# Tuning a minibinder against a DUF6916 protein

The starting design is a 64-residue, three-helix minibinder that lies across the strands and neighbouring loops of its target, a DUF6916 domain-containing protein from Alcanivoracaceae.

Target sequence: MMVTLEQWKNCEGQVFTLEDGSTLTLAEVSVPSMAEGWECFSLLFAGNQQREQGTVAMRHDAAGELTVFLVPLGPLGSNDGTCYFEAVFNRQVANS

Starting design: SSSIEAAVKAFLKQVRRQVHILNGIKADDVTVEQILEKIKENPNYMFFYEQFKDLFEKYLKELQ

Here is the predicted structure of the unmutated complex.
């Protein structure tokens, strides 16, 4: 159920489907730092409709079903109707 | 622990960007209170903040 950082990187450029039938494209995976015991990264999604901040359910053939907290960042300088959204993750990874 | 410090700094810059864009203000005008309010909106943000609260408070002073 949990999508790993490596899985997210493999999905860059791919399309995710939301429960309302709309889509978001994963435009970028960023890893600003490496922290032992933690996965710290962010996702930038691109879509064609405005959304309020919130948690959305999405799915993708390789990643399965997941929920993501999206923060709208607006057009980020684009003028073609693109709306960008950021998801930021800072989570512990299990040590066995 | 310096890698955790980098993660905290990066996270604060990400949150500051979210705040200034959502509120239509300059990044330099974002207050510590606005950043903390934003962190409280997402339990996962709040969990990370609570794990490293002393580091966060140190760098909140430095981001202003």
């Amino acid at each position: 159920m949990m999508v790993t950082l490596e899985q997210w990187k493999n999905c860059e450029g791919q399309v995710f489907t939301l429960e309302d039938g709309s889509t978001l494209t994963l435009a970028e995976v960023s890893v600003p730092s490496m922290a032992e015991g933690w996965e710290c990264f962010s996702l930038l999604f691109a879509g064609n409709q405005q959304r309020e901040q919130g948690t959305v359910a999405m799915r993708h053939d390789a990643a399965g079903e997941l929920t993501v907290f999206l923060v709208p960042l607006g057009p980020l300088g684009s003028n073609d109707g693109t709306c960008y959204f950021e998801a930021v993750f800072n989570r512990q990874v299990a040590n066995s | 622990s310096s890698s955790i410090e980098a993660a905290v700094k990066a996270f604060l810059k990400q949150v500051r960007r979210q705040v200034h864009i959502l509120n239509g203000i300059k990044a330099d005008d974002v207050t510590v209170e606005q950043i903390l309010e934003k962190i409280k909106e997402n339990p996962n943000y709040m969990f990370f903040y609570e794990q490293f609260k002393d580091l966060f408070e140190k760098y909140l002073k430095e981001l202003q």

Binder helix 1 runs from the target's P32–A35 loop, past V88 and E86, to V71 and L73. Helix 2 reaches target Q53, while helix 3 rests against target W38, V88 and N90. Every structure and binding verdict here comes from computation, not measurement.

Each variant is built on, and compared with, the best design so far, called the current lead.

## I4A

Binder I4, early in helix 1, nestles against target A35 and W38. What does I4A do to the strength of the complex?

Result: It is predicted to weaken it greatly. No reliable bound arrangement emerges, probably because alanine is too short to cover the nonpolar surface that isoleucine buries.

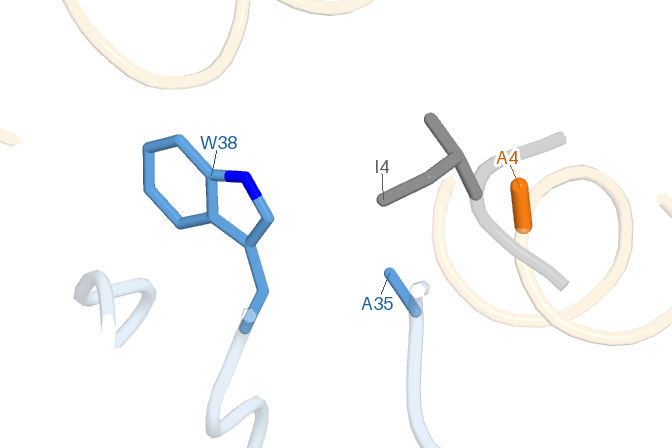
I4A is shown with the old side chain in gray, the new one in orange, and target A35 and W38 in blue. In every panel, a dashed line is a polar contact in that particular model; the discussion ignores those that don't recur across predictions.

## Q51A

Binder Q51 in helix 3 leans on target W38. Would dropping Q51A from the panel mean missing a better binder?

Result: No, predicted binding is about the same, and the lead stands. Alanine still touches W38, suggesting that the glutamine amide adds little.

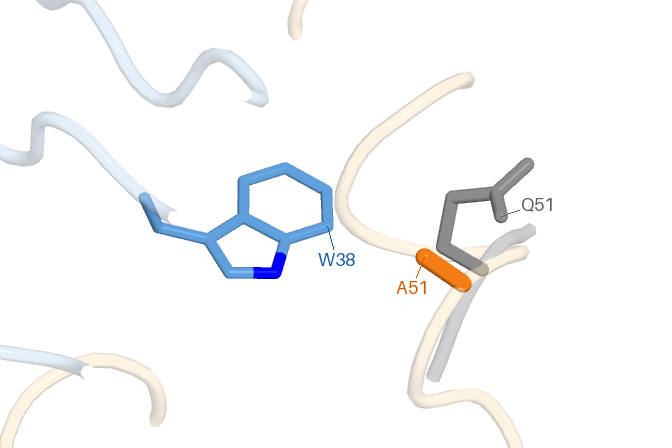
Q51A is shown beside target W38.

## Y45L

Binder Y45 in helix 3 rests on target V88. Assume Y45L is introduced. Is binding predicted to drop?

Result: Yes, steeply, and the binder cannot be placed with confidence. Leucine is hydrophobic, but may be a poor substitute for tyrosine's broad ring.

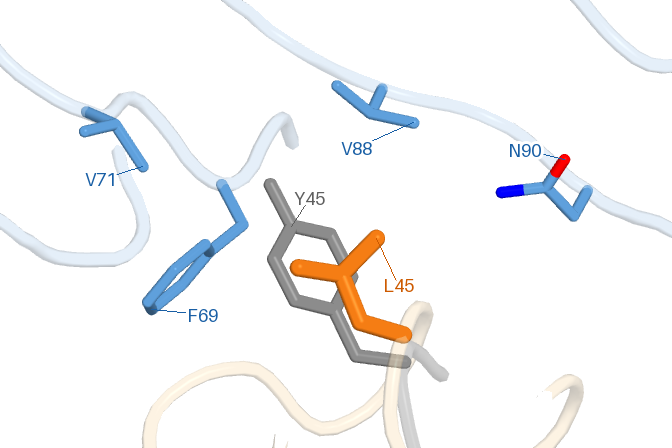
Y45L is shown with target F69, V71, V88 and N90.

## Y45I

Here the same tyrosine over target V88 becomes isoleucine. Does the Y45I variant bind more tightly than the current lead?

Result: No, it is predicted to bind far less tightly, again without a dependable pose. Both aliphatic replacements fail, which suggests that tyrosine's reach, flatness or hydroxyl matters.

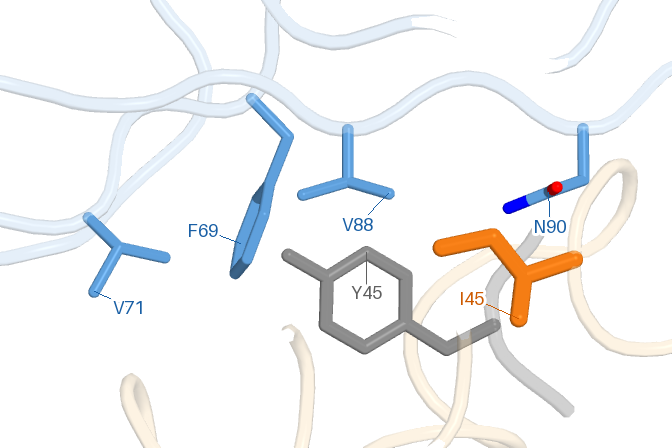
Y45I is shown with target F69, V71, V88 and N90.

## Q18N

Binder Q18 in helix 1 touches target V71 and hydrogen-bonds to target E86. Is Q18N a gain or a loss for binding, in your view?

Result: Seemingly a large loss, as computed, with no trustworthy placement. Asparagine keeps the amide but is one carbon shorter, so it may be unable to reach E86 while lying against V71.

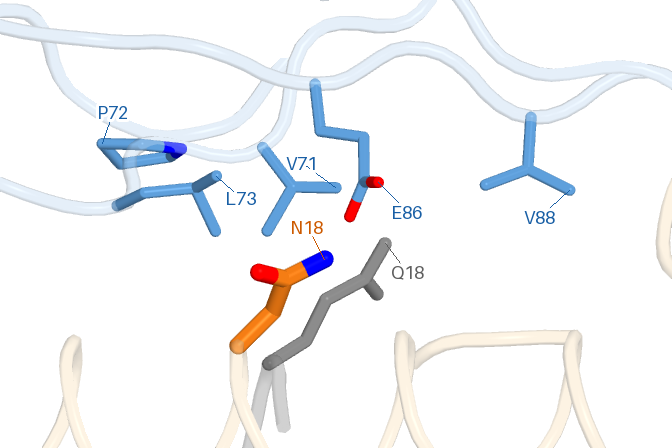
Q18N is shown with target V71, P72, L73, E86 and V88.

## S3A+I21L

Toward opposite ends of helix 1, binder S3 touches target A35 and binder I21 touches target L73. Does S3A+I21L make this a weaker binder?

Result: Not weaker, just about equivalent in the prediction, and neither mutation is kept. Both contacts persist, and binder A3 adds a backbone hydrogen bond to target S33. Both swaps seem tolerated, although their separate effects are unknown.

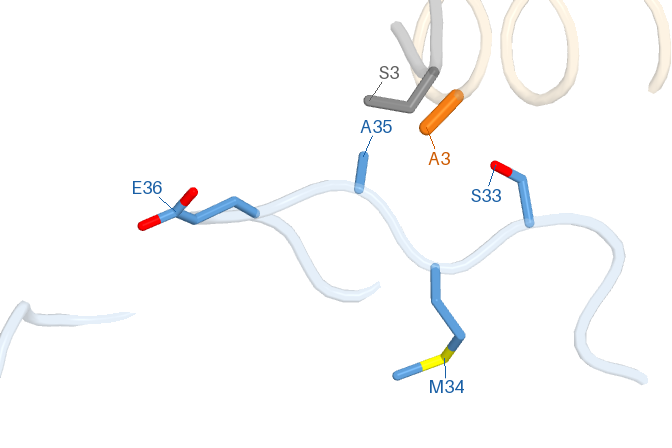
S3A is shown with target S33, M34, A35 and E36.

## F47Q

Binder F47 in helix 3 lies against target W38. What does F47Q do to the strength of the complex?

Result: It weakens the modelled complex. Glutamine makes no lasting contact with the target, probably because a flexible polar chain suits the tryptophan surface less well than an aromatic ring does.

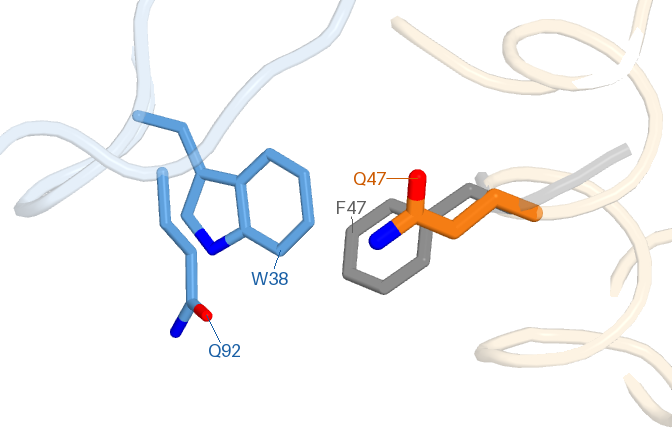
F47Q is shown with target W38 and Q92.

## S3P

Binder S3 meets target A35 from the first turn of helix 1. Would leaving out S3P mean missing a better binder?

Result: Yes, it is predicted to bind better and becomes the current lead. Proline keeps the A35 contact and gains a backbone hydrogen bond to target S33, while binder A7 loses its own bond to S33. Binder F47 also reaches target Q92.

Proline often suits a helix's first turn, and its rigidity may steady this end against the target loop. The new hydrogen bond is unlikely to be the whole explanation, since S3A+I21L forms it without a gain.

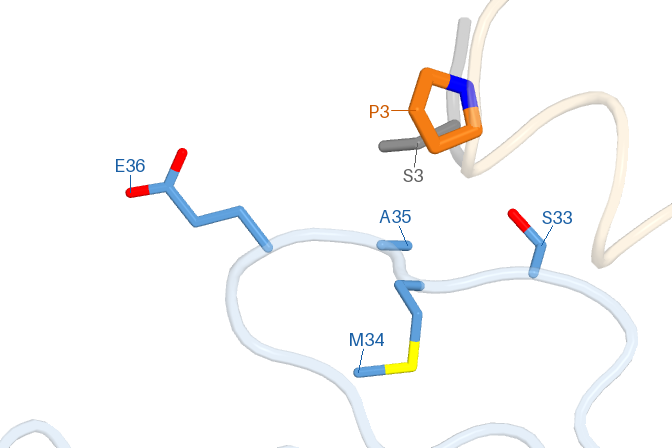
S3P is shown with target S33, M34, A35 and E36.

## A6Q

Binder A6 in helix 1 only grazes target S33. Assume A6Q is added to the S3P lead. Is binding predicted to drop?

Result: No, it is predicted to stay roughly level, and A6Q is left behind. Glutamine merely brushes target P32 and S33, so this position seems peripheral.

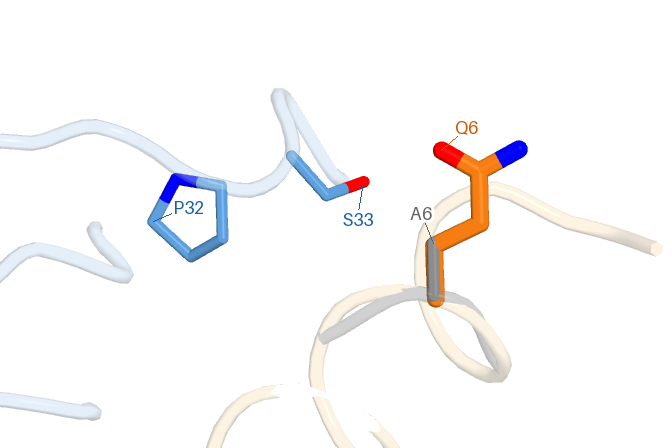
A6Q is shown with target P32 and S33.

## F48M

Binder F48 in helix 3 presses against target W38 and N90. Does the F48M variant bind more tightly than the current lead?

Result: No, predicted binding is far weaker, and no convincing complex appears. Flexible methionine probably cannot reproduce the fit of a rigid ring beside the tryptophan.

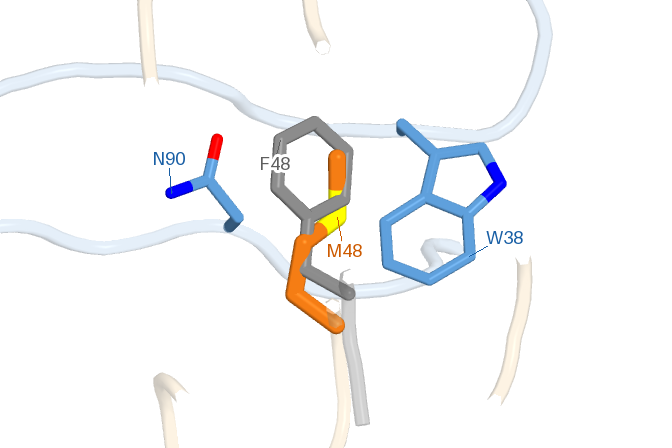
F48M is shown with target W38 and N90.

## F11N

Binder F11, midway along helix 1, covers target V88. Would you call F11N a gain or a loss for binding?

Result: A large predicted loss. The new asparagine hydrogen-bonds to target N90, binder P43 meets target F69, and binder N44 touches target V88 and hydrogen-bonds to its backbone. Meanwhile, binder Q14 loses target S42 and V88, and binder L22 loses target V71. The binder appears to shift, and the new contacts seemingly do not repay the lost hydrophobic packing.

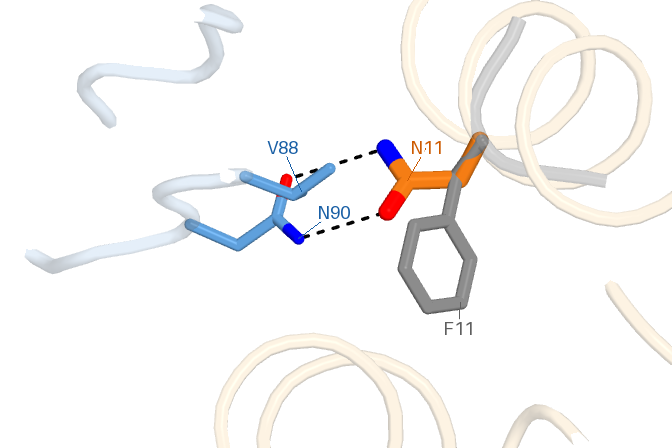
F11N is shown with target V88 and N90.

## F11M

The same phenylalanine on target V88 now becomes methionine. Does F11M make this a weaker binder?

Result: Yes, a far weaker one by prediction, with its position on the target uncertain. Polar and nonpolar replacements both fail, pointing to a need for the ring's size and shape.

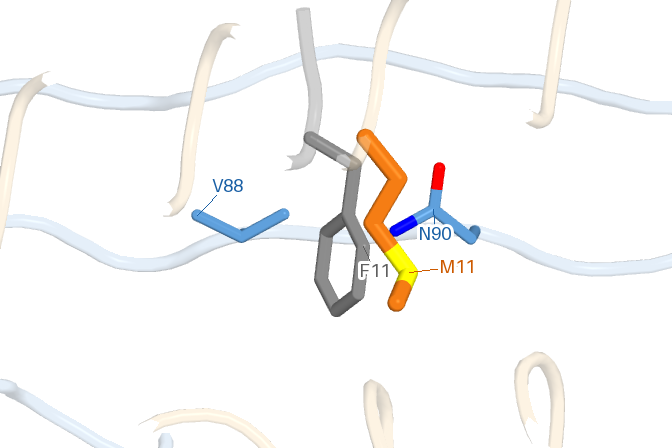
F11M is shown with target V88 and N90.

## K38Q+N44G

Binder K38 in helix 2 hydrogen-bonds to target Q53, while binder N44 in helix 3 has no consistent partner on the target. What does K38Q+N44G do to the strength of the complex?

Result: It is predicted to strengthen it, and both mutations join S3P in the current lead. Binder Q38 keeps the bond to Q53, binder G44 skims target N90, and binder Y45 gains contact with target F69. Glycine may let helix 3 settle closer, or neutral glutamine may suit the site better than charged lysine. Neither mutation is tested alone, so the credit belongs to the pair.

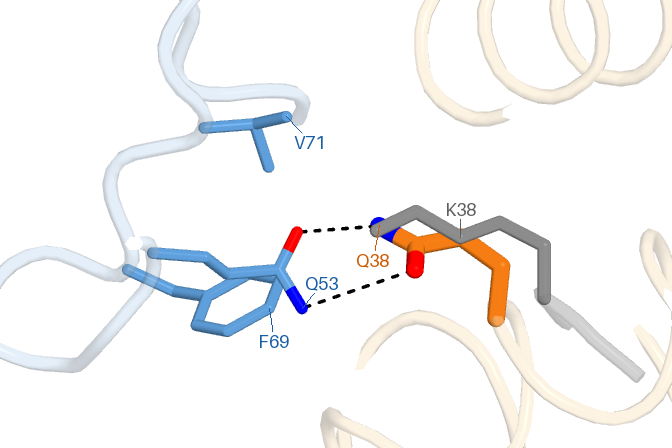
K38Q is shown with target Q53, F69 and V71.

## I21A

Binder I21 in helix 1 sits against target L73. Would skipping I21A mean missing a better binder?

Result: No, computed binding is about the same, so isoleucine stays. Alanine still meets L73, and binder R17 now touches it too, perhaps making up for the lost bulk.

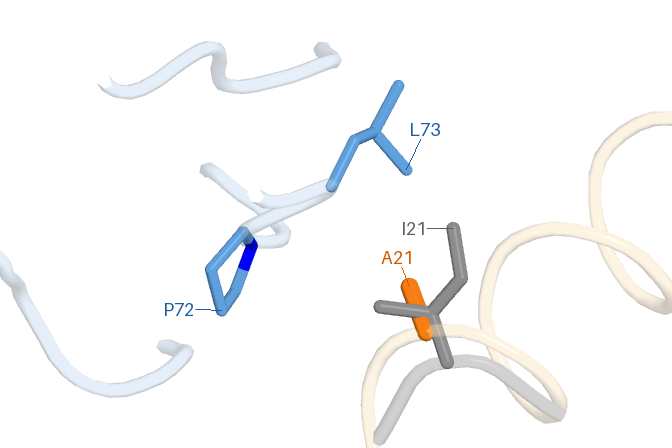
I21A is shown with target P72 and L73.

## F48M on the S3P+K38Q+N44G lead

Binder F48 still contacts target W38 and N90, now with glycine a helical turn away. Assume F48M is introduced here. Is binding predicted to drop?

Result: Yes, sharply, and the pose is again unreliable. The preference for a ring seems to hold in both backgrounds.

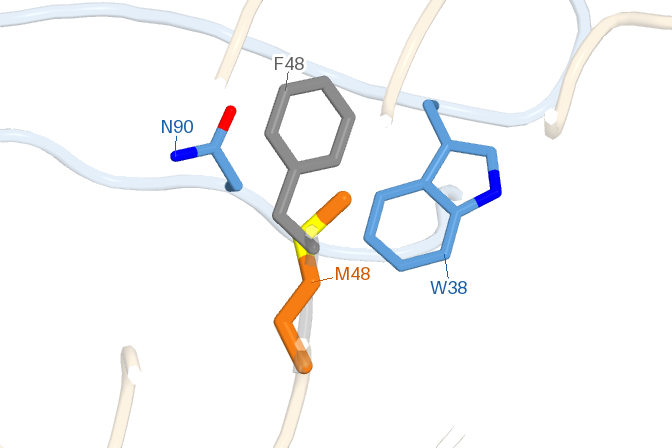
F48M is shown with target W38 and N90.

## Q51H

Binder Q51 remains against target W38, and histidine would place a small aromatic ring there. Does the Q51H variant bind more tightly than the current lead?

Result: No, it is expected to bind about as tightly, and the lead is unchanged. Histidine touches W38 just as glutamine and alanine do, so side-chain identity seems to matter little here.

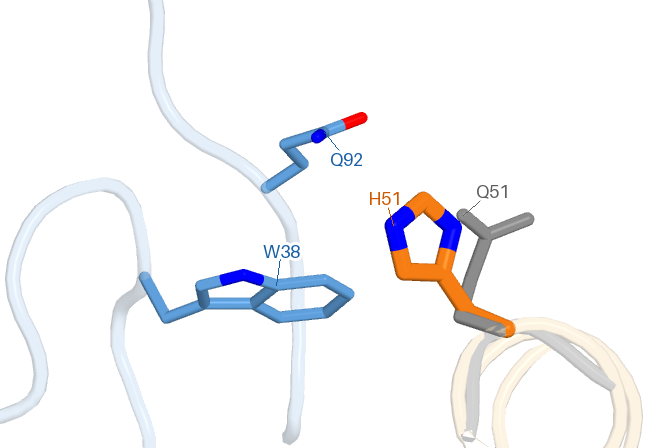
Q51H is shown with target W38 and Q92.

## The final design

The best design overall carries S3P+K38Q+N44G. It is predicted to bind far better than the start, with a confidently modelled interface.

Final sequence: SSPIEAAVKAFLKQVRRQVHILNGIKADDVTVEQILEQIKENPGYMFFYEQFKDLFEKYLKELQ

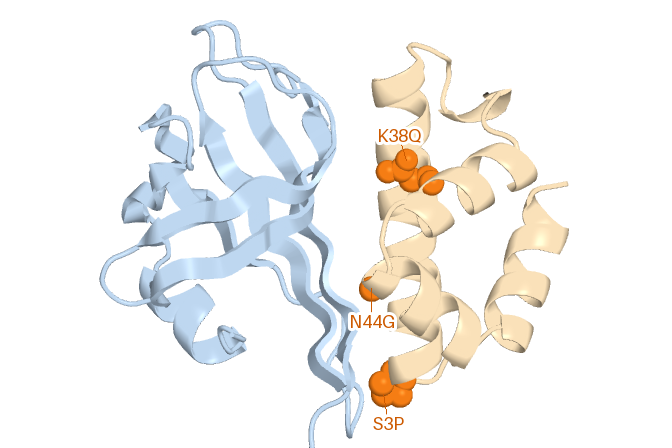
The whole final complex is shown with the target in pale blue, the binder in pale orange, and the side chains changed from the start as orange spheres.

## What this target wants from a binder

The predictions favor large, well-fitted nonpolar side chains around target W38 and V88. Target W38 prefers isoleucine at binder position 4 and phenylalanines at 47 and 48, while target V88 prefers the rings of binder F11 and Y45. Binder position 18 favors glutamine, long enough to hydrogen-bond to target E86. Binder R17 forms a salt bridge with that same glutamate, though its importance is untested.

The predictions also favor proline at binder position 3, beside the target loop, and glutamine at 38 together with glycine at 44. Binder positions 6, 21 and 51 tolerate the substitutions tried without benefiting from them.

To preserve predicted binding, avoid shortening binder I4 or Q18, and avoid trading the rings at binder positions 11, 45, 47 and 48 for non-aromatic side chains. At 11, 45 and 48, even the hydrophobic substitutes tried fare poorly.